Target, the acyl carrier protein of Ramlibacter: MTTLQEAQASIRRVLRDHGRLTTDPEKLPADADLAQCGMTSNARVNVMLALEGEFEVEFPEYMVRRNVFRSIASIERALRELIAD

Starting design, a 93-residue minibinder: SNELIEELKELLKNLKEFVEKKMKSEEGVTEEDIDTIEKKALFAKIVLENMPRDEDMEEKREKAIKILEDILKGDKSPGEIIKALEEVLEILN

Predicted starting complex, target first:
């Protein structure tokens, strides 16, 4: 089970494996816009599924509609919300 | 066509290929696979819902959304899902 303290490292790894980004996720600022870095809709859904497996959560529809996958920071915030509940 | 339509087509083609692959696997389409199918269909529906309004595309968009909603009801076989996805891809073509 990935701890919240390790969450950014796990998010960056998932982005490397699934995000299809034009920039190395390890070098991205946490607030960088992932779509501007090349993450397509298909990559975004694959990132979501990988995060659900990694953190053993399910992202509810309202988070998908709110585009919580916009940045590393927004993903981390969404995960903290899901794990805290 | 714009970049959003091409991204949507890629997502739908990937979903169709996923279902075809799982139907041919030894395990078949598992409950986890159905969850994956529904989440990918949801993403596709949201892309369609958020597309800029276009008078020429409005009927196609509404029809595609309806088909995806039917997939999301969860009462279709894998073969029916593939046929539904082919119909959406044809609408968008």
């Amino acid at each position: 089970m990935t701890t919240l303290q390790e969450a950014q490292a796990s998010i960056r790894r998932v982005l490397r494996d699934h995000g299809r980004l034009t920039t190395d996720p390890e070098k991205l600022p946490a607030d960088a816009d992932l779509a501007q870095c090349g993450m397509t809709s298909n990559a975004r859904v694959n990132v979501m599924l990988a995060l659900e497996g990694e953190f053993e959560v399910e992202f509810p529809e309202y988070m998908v509609r709110r585009n919580v996958f916009r940045s590393i920071a927004s993903i981390e915030r969404a995960l903290r919300e899901l794990i805290a509940d | 066509s714009n970049e959003l339509i091409e991204e949507l087509k890629e997502l739908l083609k990937n979903l169709k290929e996923f279902v075809e692959k799982k139907m041919k696997s030894e395990e078949g389409v598992t409950e986890e696979d159905i969850d994956t199918i529904e989440k990918k269909a949801l993403f596709a529906k949201i892309v369609l819902e958020n597309m800029p309004r276009d008078e020429d595309m409005e009927e196609k968009r509404e029809k595609a959304i309806k088909i995806l909603e039917d997939i999301l009801k969860g009462d279709k076989s894998p073969g029916e899902i593939i046929k539904a996805l082919e119909e959406v891809l044809e609408i968008l073509n």

The site comprises the target's helical residues S41, N42, V45, N46, M48, L49, E52, E61, V64 and R65, and its loop residues T40, E58 and F59. The binder's first helix lies against target T40 to N42, and its second covers the rest. All structures and changes in binding described here are computational predictions, unconfirmed by measurement. Each candidate is compared with the template, the best design so far. Substitutions are always in the binder, and target residues are identified as such.

The first candidate is L4->E/T36->I/F43->A. L4 has no steady target contact, T36 grazes target L49, and F43 rests on target R44, V45, M48 and V64. The combination is expected to hurt. I36 gains packing on target L49, but A43 only brushes target V45, and E7 and N14 each lose a contact. Lost packing may contribute, although no substitution is isolated.

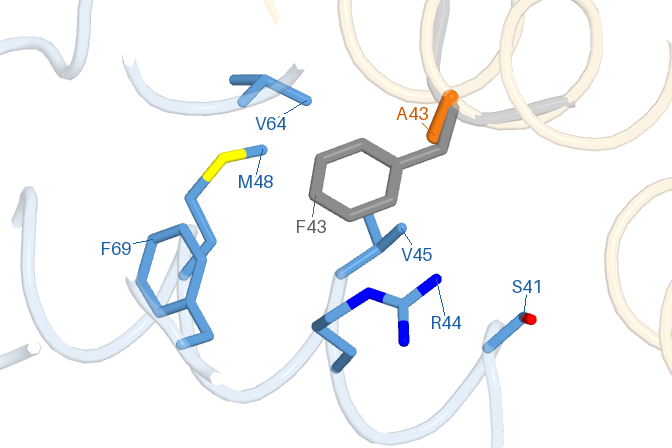
F43->A beside target R44, V45, M48 and V64, with the old side chain gray, the new one orange and target residues blue. Each close-up shows one of several predicted models, with close polar atoms joined by dashes; the discussion ignores those that don't recur across predictions.

In E7->R/K40->Q/K45->Q, E7 gives up its place against target T40, where it hydrogen-bonds to target S41 and its backbone. K40 contacts target V45 and N46, and K45 sits near the like charge of target R65. These substitutions are expected to hurt badly. No reliable pose emerges, possibly because arginine cannot accept the hydrogen bonds that a carboxylate does.

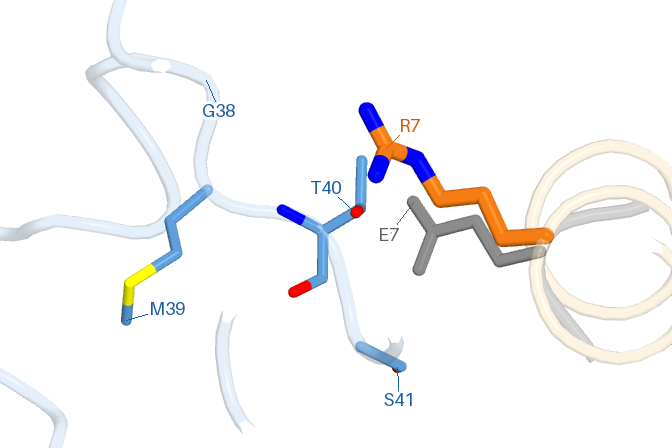
E7->R laid onto the template's pose, near target M39, T40 and S41.

R53->P/D56->E alters a loop residue and a third-helix residue, neither in steady contact with the target. The pair is expected to hurt. The new residues also stay clear of the target, so contacts do not explain the result.

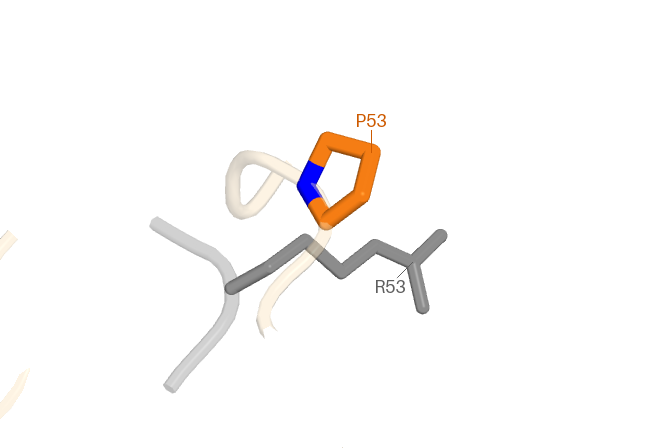
R53->P, with no target residue close enough to draw.

E10->H/F43->Y changes E10, which has no lasting contact, and adds a hydroxyl to the ring lying on target R44, V45, M48 and V64. This is expected to hurt binding. Y43 hydrogen-bonds to target R44 and reaches target S41 but leaves target M48, while N14 loses target N42. The new polar contact may not repay the altered packing.

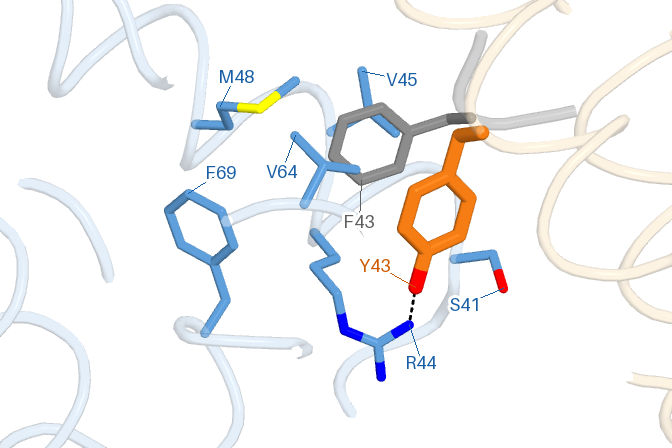
F43->Y among target S41, R44, V45, M48 and V64.

E7->H/K40->F replaces the hydrogen-bonding partners of target S41 and N46, respectively. It is expected to hurt severely, and the complex cannot be modelled with confidence. Rings may fit poorly where flexible, charged side chains made these bonds.

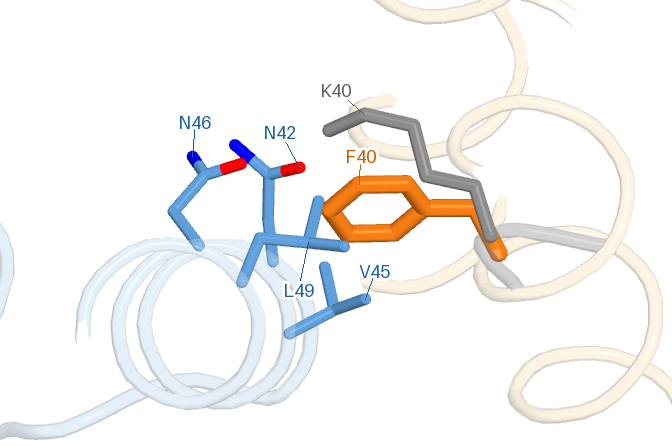
K40->F overlaid on the template's pose, beside target N42, V45, N46 and L49.

E7->D/I46->V shortens both the acid at target T40 and S41 and the side chain resting on target V64 and R65. The change is expected to help greatly, and this candidate becomes the template. D7 keeps the hydrogen bonds to target S41 and now packs against it, while V46 retains only target R65. A shorter acid may hold those bonds with less flexibility to lose, though the two substitutions are not separated.

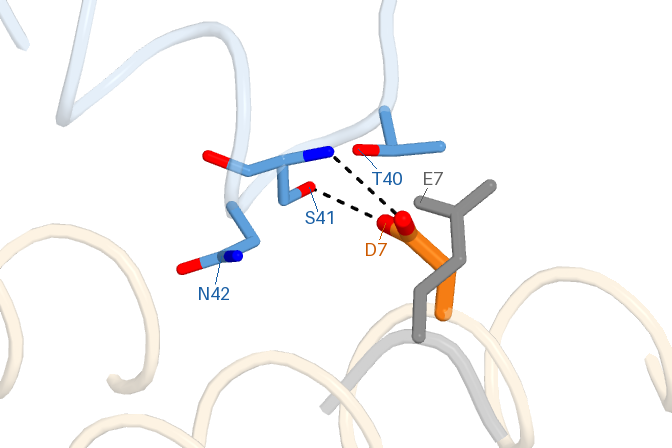
E7->D next to target T40, S41 and N42.

In this template, L42 lies on target E61 and V64, and F43 also reaches target F69. L42->K/F43->L is expected to hurt. K42 hardly meets target E61 and forms no salt bridge, and L43 touches target S41, R44 and V45 only. Neither covers target V64, which suggests a cost in hydrophobic packing.

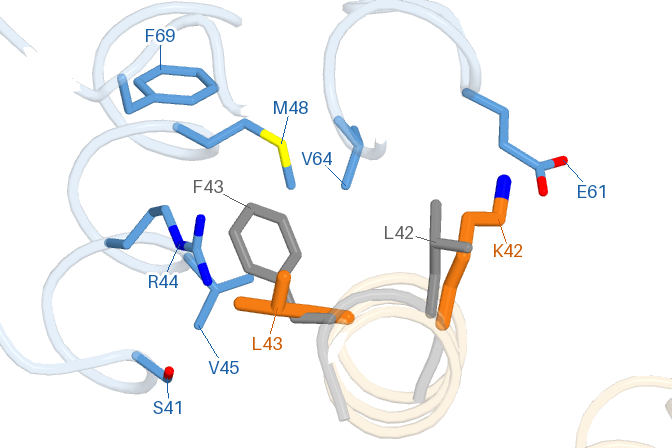
L42->K/F43->L with target R44, V45, M48, E61, V64 and F69.

N2->K/E26->P changes a first-helix residue and a loop residue, both without steady target contacts. Predicted binding is essentially unchanged, and the template is kept. Neither new side chain engages the target.

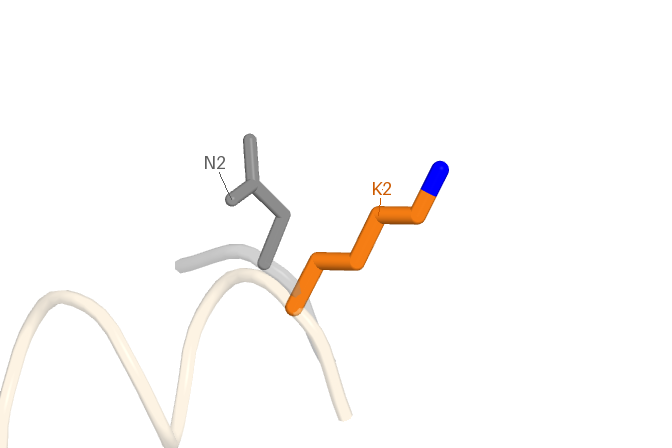
N2->K, with no target residue within drawing range.

D7->L/L11->F replaces the acid bonded to target S41 and the leucine against target N42. The pair is expected to hurt a great deal. No dependable pose is found. Leucine's side chain cannot hydrogen-bond, and phenylalanine may crowd this polar patch.

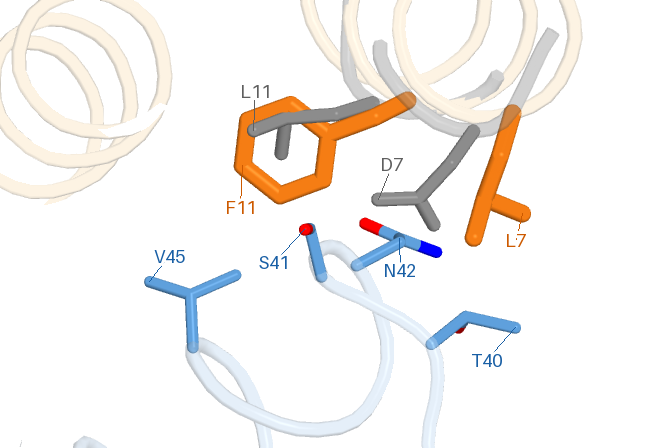
D7->L/L11->F placed on the template's pose, near target T40, S41, N42 and V45.

E10->R/L42->M/F43->W alters a residue grazing target T40, the leucine on target E61 and V64, and the ring on target R44, V45, M48, V64 and F69. Together they are expected to hurt substantially. R10 and M42 keep the old contacts, but W43 loses target M48. Target E61 gains a salt bridge with K45 while coming close to the like-charged E49, and V46 reaches target V64. The bulkier ring may shift the second helix unfavorably.

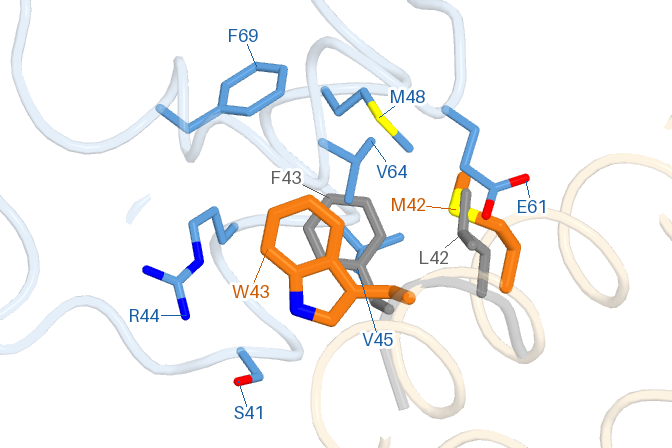
L42->M/F43->W against target R44, V45, M48, E61, V64 and F69.

N14->L/K39->W removes an asparagine touching target N42 and a lysine that lies along target M48 and L49 and forms salt bridges with target E52 and E58. This is expected to hurt heavily. The binder has no well-defined placement, plausibly because tryptophan adds bulk and cannot pair with the acids.

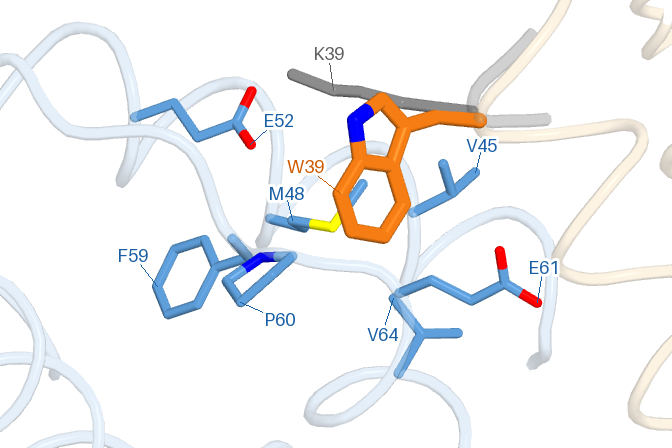
K39->W superposed on the template's pose, near target V45, M48, E52 and F59.

L15->F/F43->A enlarges a residue with no steady target contact and removes the ring from target R44, V45, M48, V64 and F69. It is expected to help, and both substitutions are carried forward. F15 makes no lasting contact, A43 merely skims target V45, and K40 loses its packing on target V45 and its bond to target N46. Contacts do not explain the gain. F15 might improve the binder's internal packing, and since A43 also occurs in the unfavorable first candidate, its effect may depend on context.

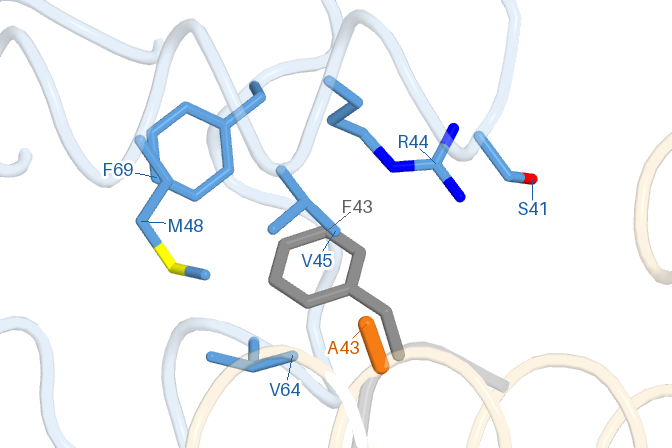
F43->A facing target R44, V45, M48, V64 and F69.

L4->I/D35->K/V46->I changes the noncontacting L4, an aspartate near the like charges of target E52 and E58, and the valine on target R65. The set is expected to help and becomes the template. I4 and K35 make no steady contacts, while the restored I46 covers target V64 as well as R65. Relief of repulsion and added packing are both plausible causes.

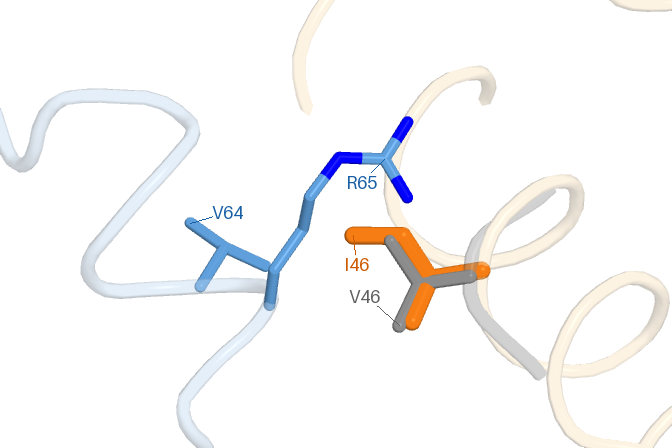
V46->I beside target V64 and R65.

D7->E/E10->M lengthens the acid bonded to target S41 and replaces E10, which now hydrogen-bonds to target T40 and packs on target T40 and N42. It is expected to hurt considerably. E7 keeps the bonds to target S41 and touches target T40, but M10 loses steady contact. The missing bond to target T40, the longer acid or both could be responsible.

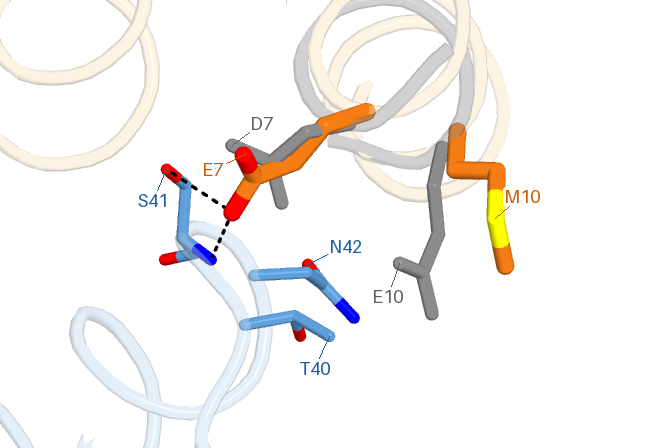
D7->E/E10->M near target T40, S41 and N42.

L11->I/L42->A changes the leucine on target N42 and the leucine on target E61 and V64. These substitutions are expected to hurt sharply. No trustworthy pose results, perhaps because packing is disturbed on both helices at once.

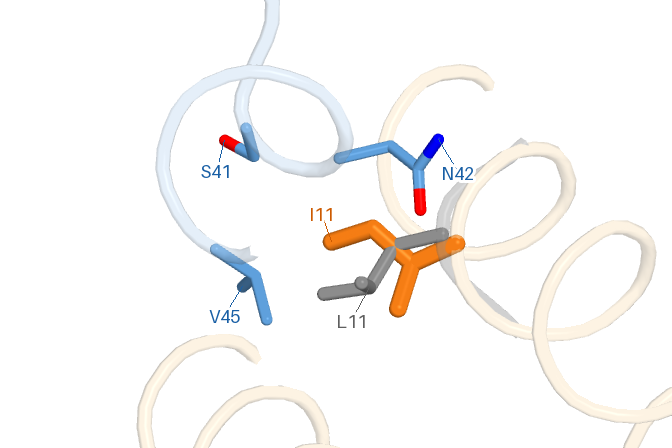
L11->I with target S41, N42 and V45.

L11->M/E49->N replaces the same leucine on target N42, along with the salt-bridge partner of target R65. This candidate is expected to hurt binding. M11 extends to target S41, but N49 has no steady contact and E10 loses its hold on target T40 and N42. The cost probably reflects these lost interactions.

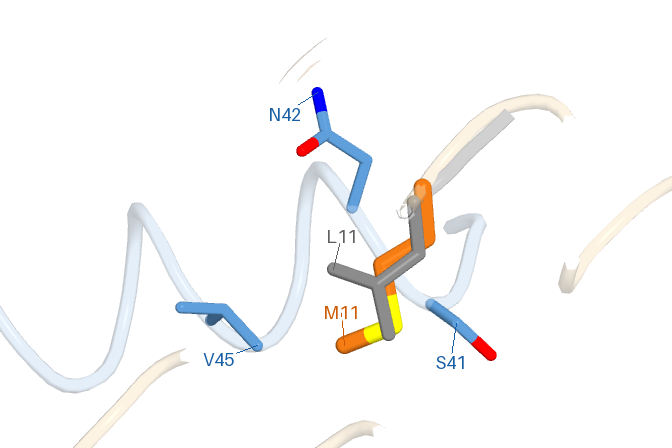
L11->M alongside target S41, N42 and V45.

D7->Y/K40->Y/E49->D alters the acid at target S41, a lysine now only skirting target N42, V45 and N46, and the glutamate paired with target R65. The trio is expected to hurt markedly and yields no credible pose. As with the other nonacidic residues at position 7, loss of the carboxylate is a likely contributor.

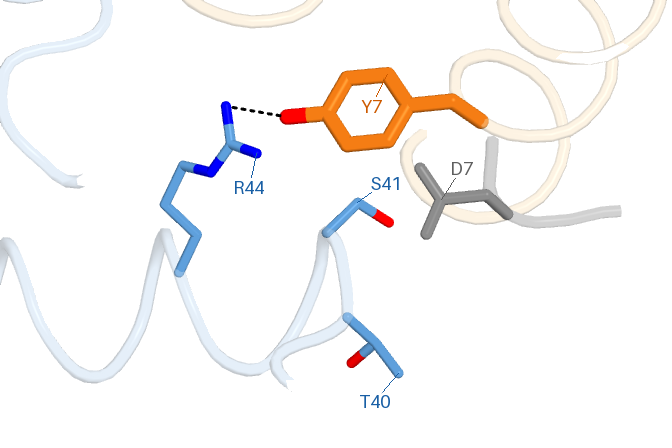
D7->Y set onto the template's pose, near target T40, S41 and R44.

D7->E/L42->E lengthens the acid at target S41 and charges the position lying on target E61 and V64. The pair is expected to hurt greatly. E7 keeps a hydrogen bond to target S41 but loses the one to its backbone, and E10 no longer packs on target T40. E42 leaves target V64 and sits against the like-charged target E61. Repulsion and weaker anchoring may both contribute.

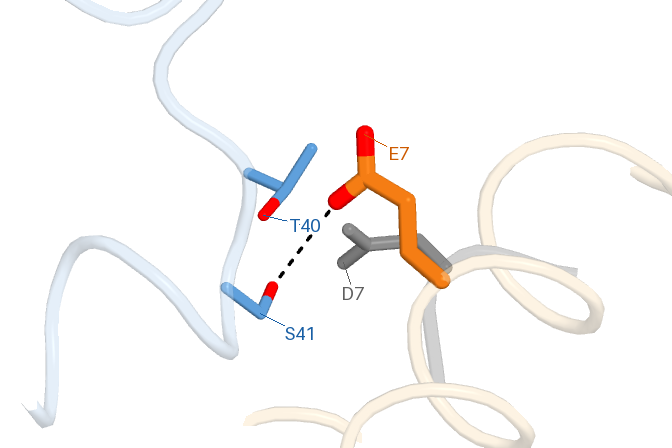
D7->E beside target T40 and S41.

The best design overall carries L4->I/E7->D/L15->F/D35->K/F43->A, with position 46 back at isoleucine. It has a confidently modelled interface and is predicted to bind far better than the start.

Final design: SNEIIEDLKELLKNFKEFVEKKMKSEEGVTEEDIKTIEKKALAAKIVLENMPRDEDMEEKREKAIKILEDILKGDKSPGEIIKALEEVLEILN

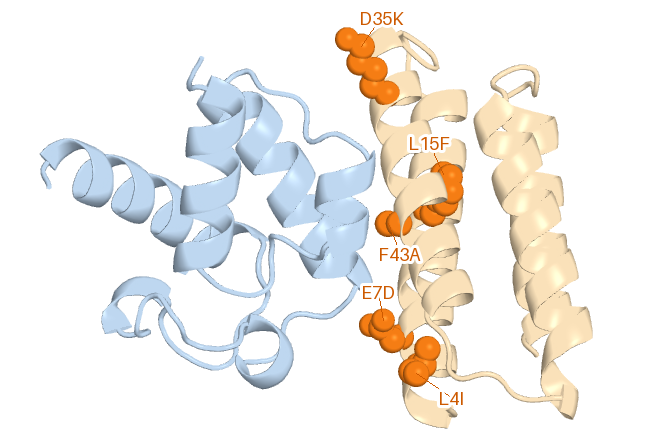
The final complex, with the target pale blue, the binder pale orange and side chains that differ from the start shown as orange spheres.

On the binder's first helix, the predictions favor a short acid, D7, hydrogen-bonded to target S41 and its backbone. Next to it they favor E10 bonded to target T40, and L11 and N14 against target N42. On the second helix, they favor K39 lying across target M48 and L49 to reach target E52 and the backbone of target F59. Aliphatic L42 and I46 cover target V64 and the neighboring target E61 and R65, and E49 pairs with target R65. Position 43 can be small, at least alongside F15.

The predictions disfavor designs with a nonacidic residue at position 7, an aromatic ring at 39 or 40, a charged or very small residue at 42, or tyrosine, leucine or tryptophan at 43. They also suggest keeping acids away from target E52, E58 and E61. Because every candidate combines substitutions, each of these preferences is an inference from grouped changes.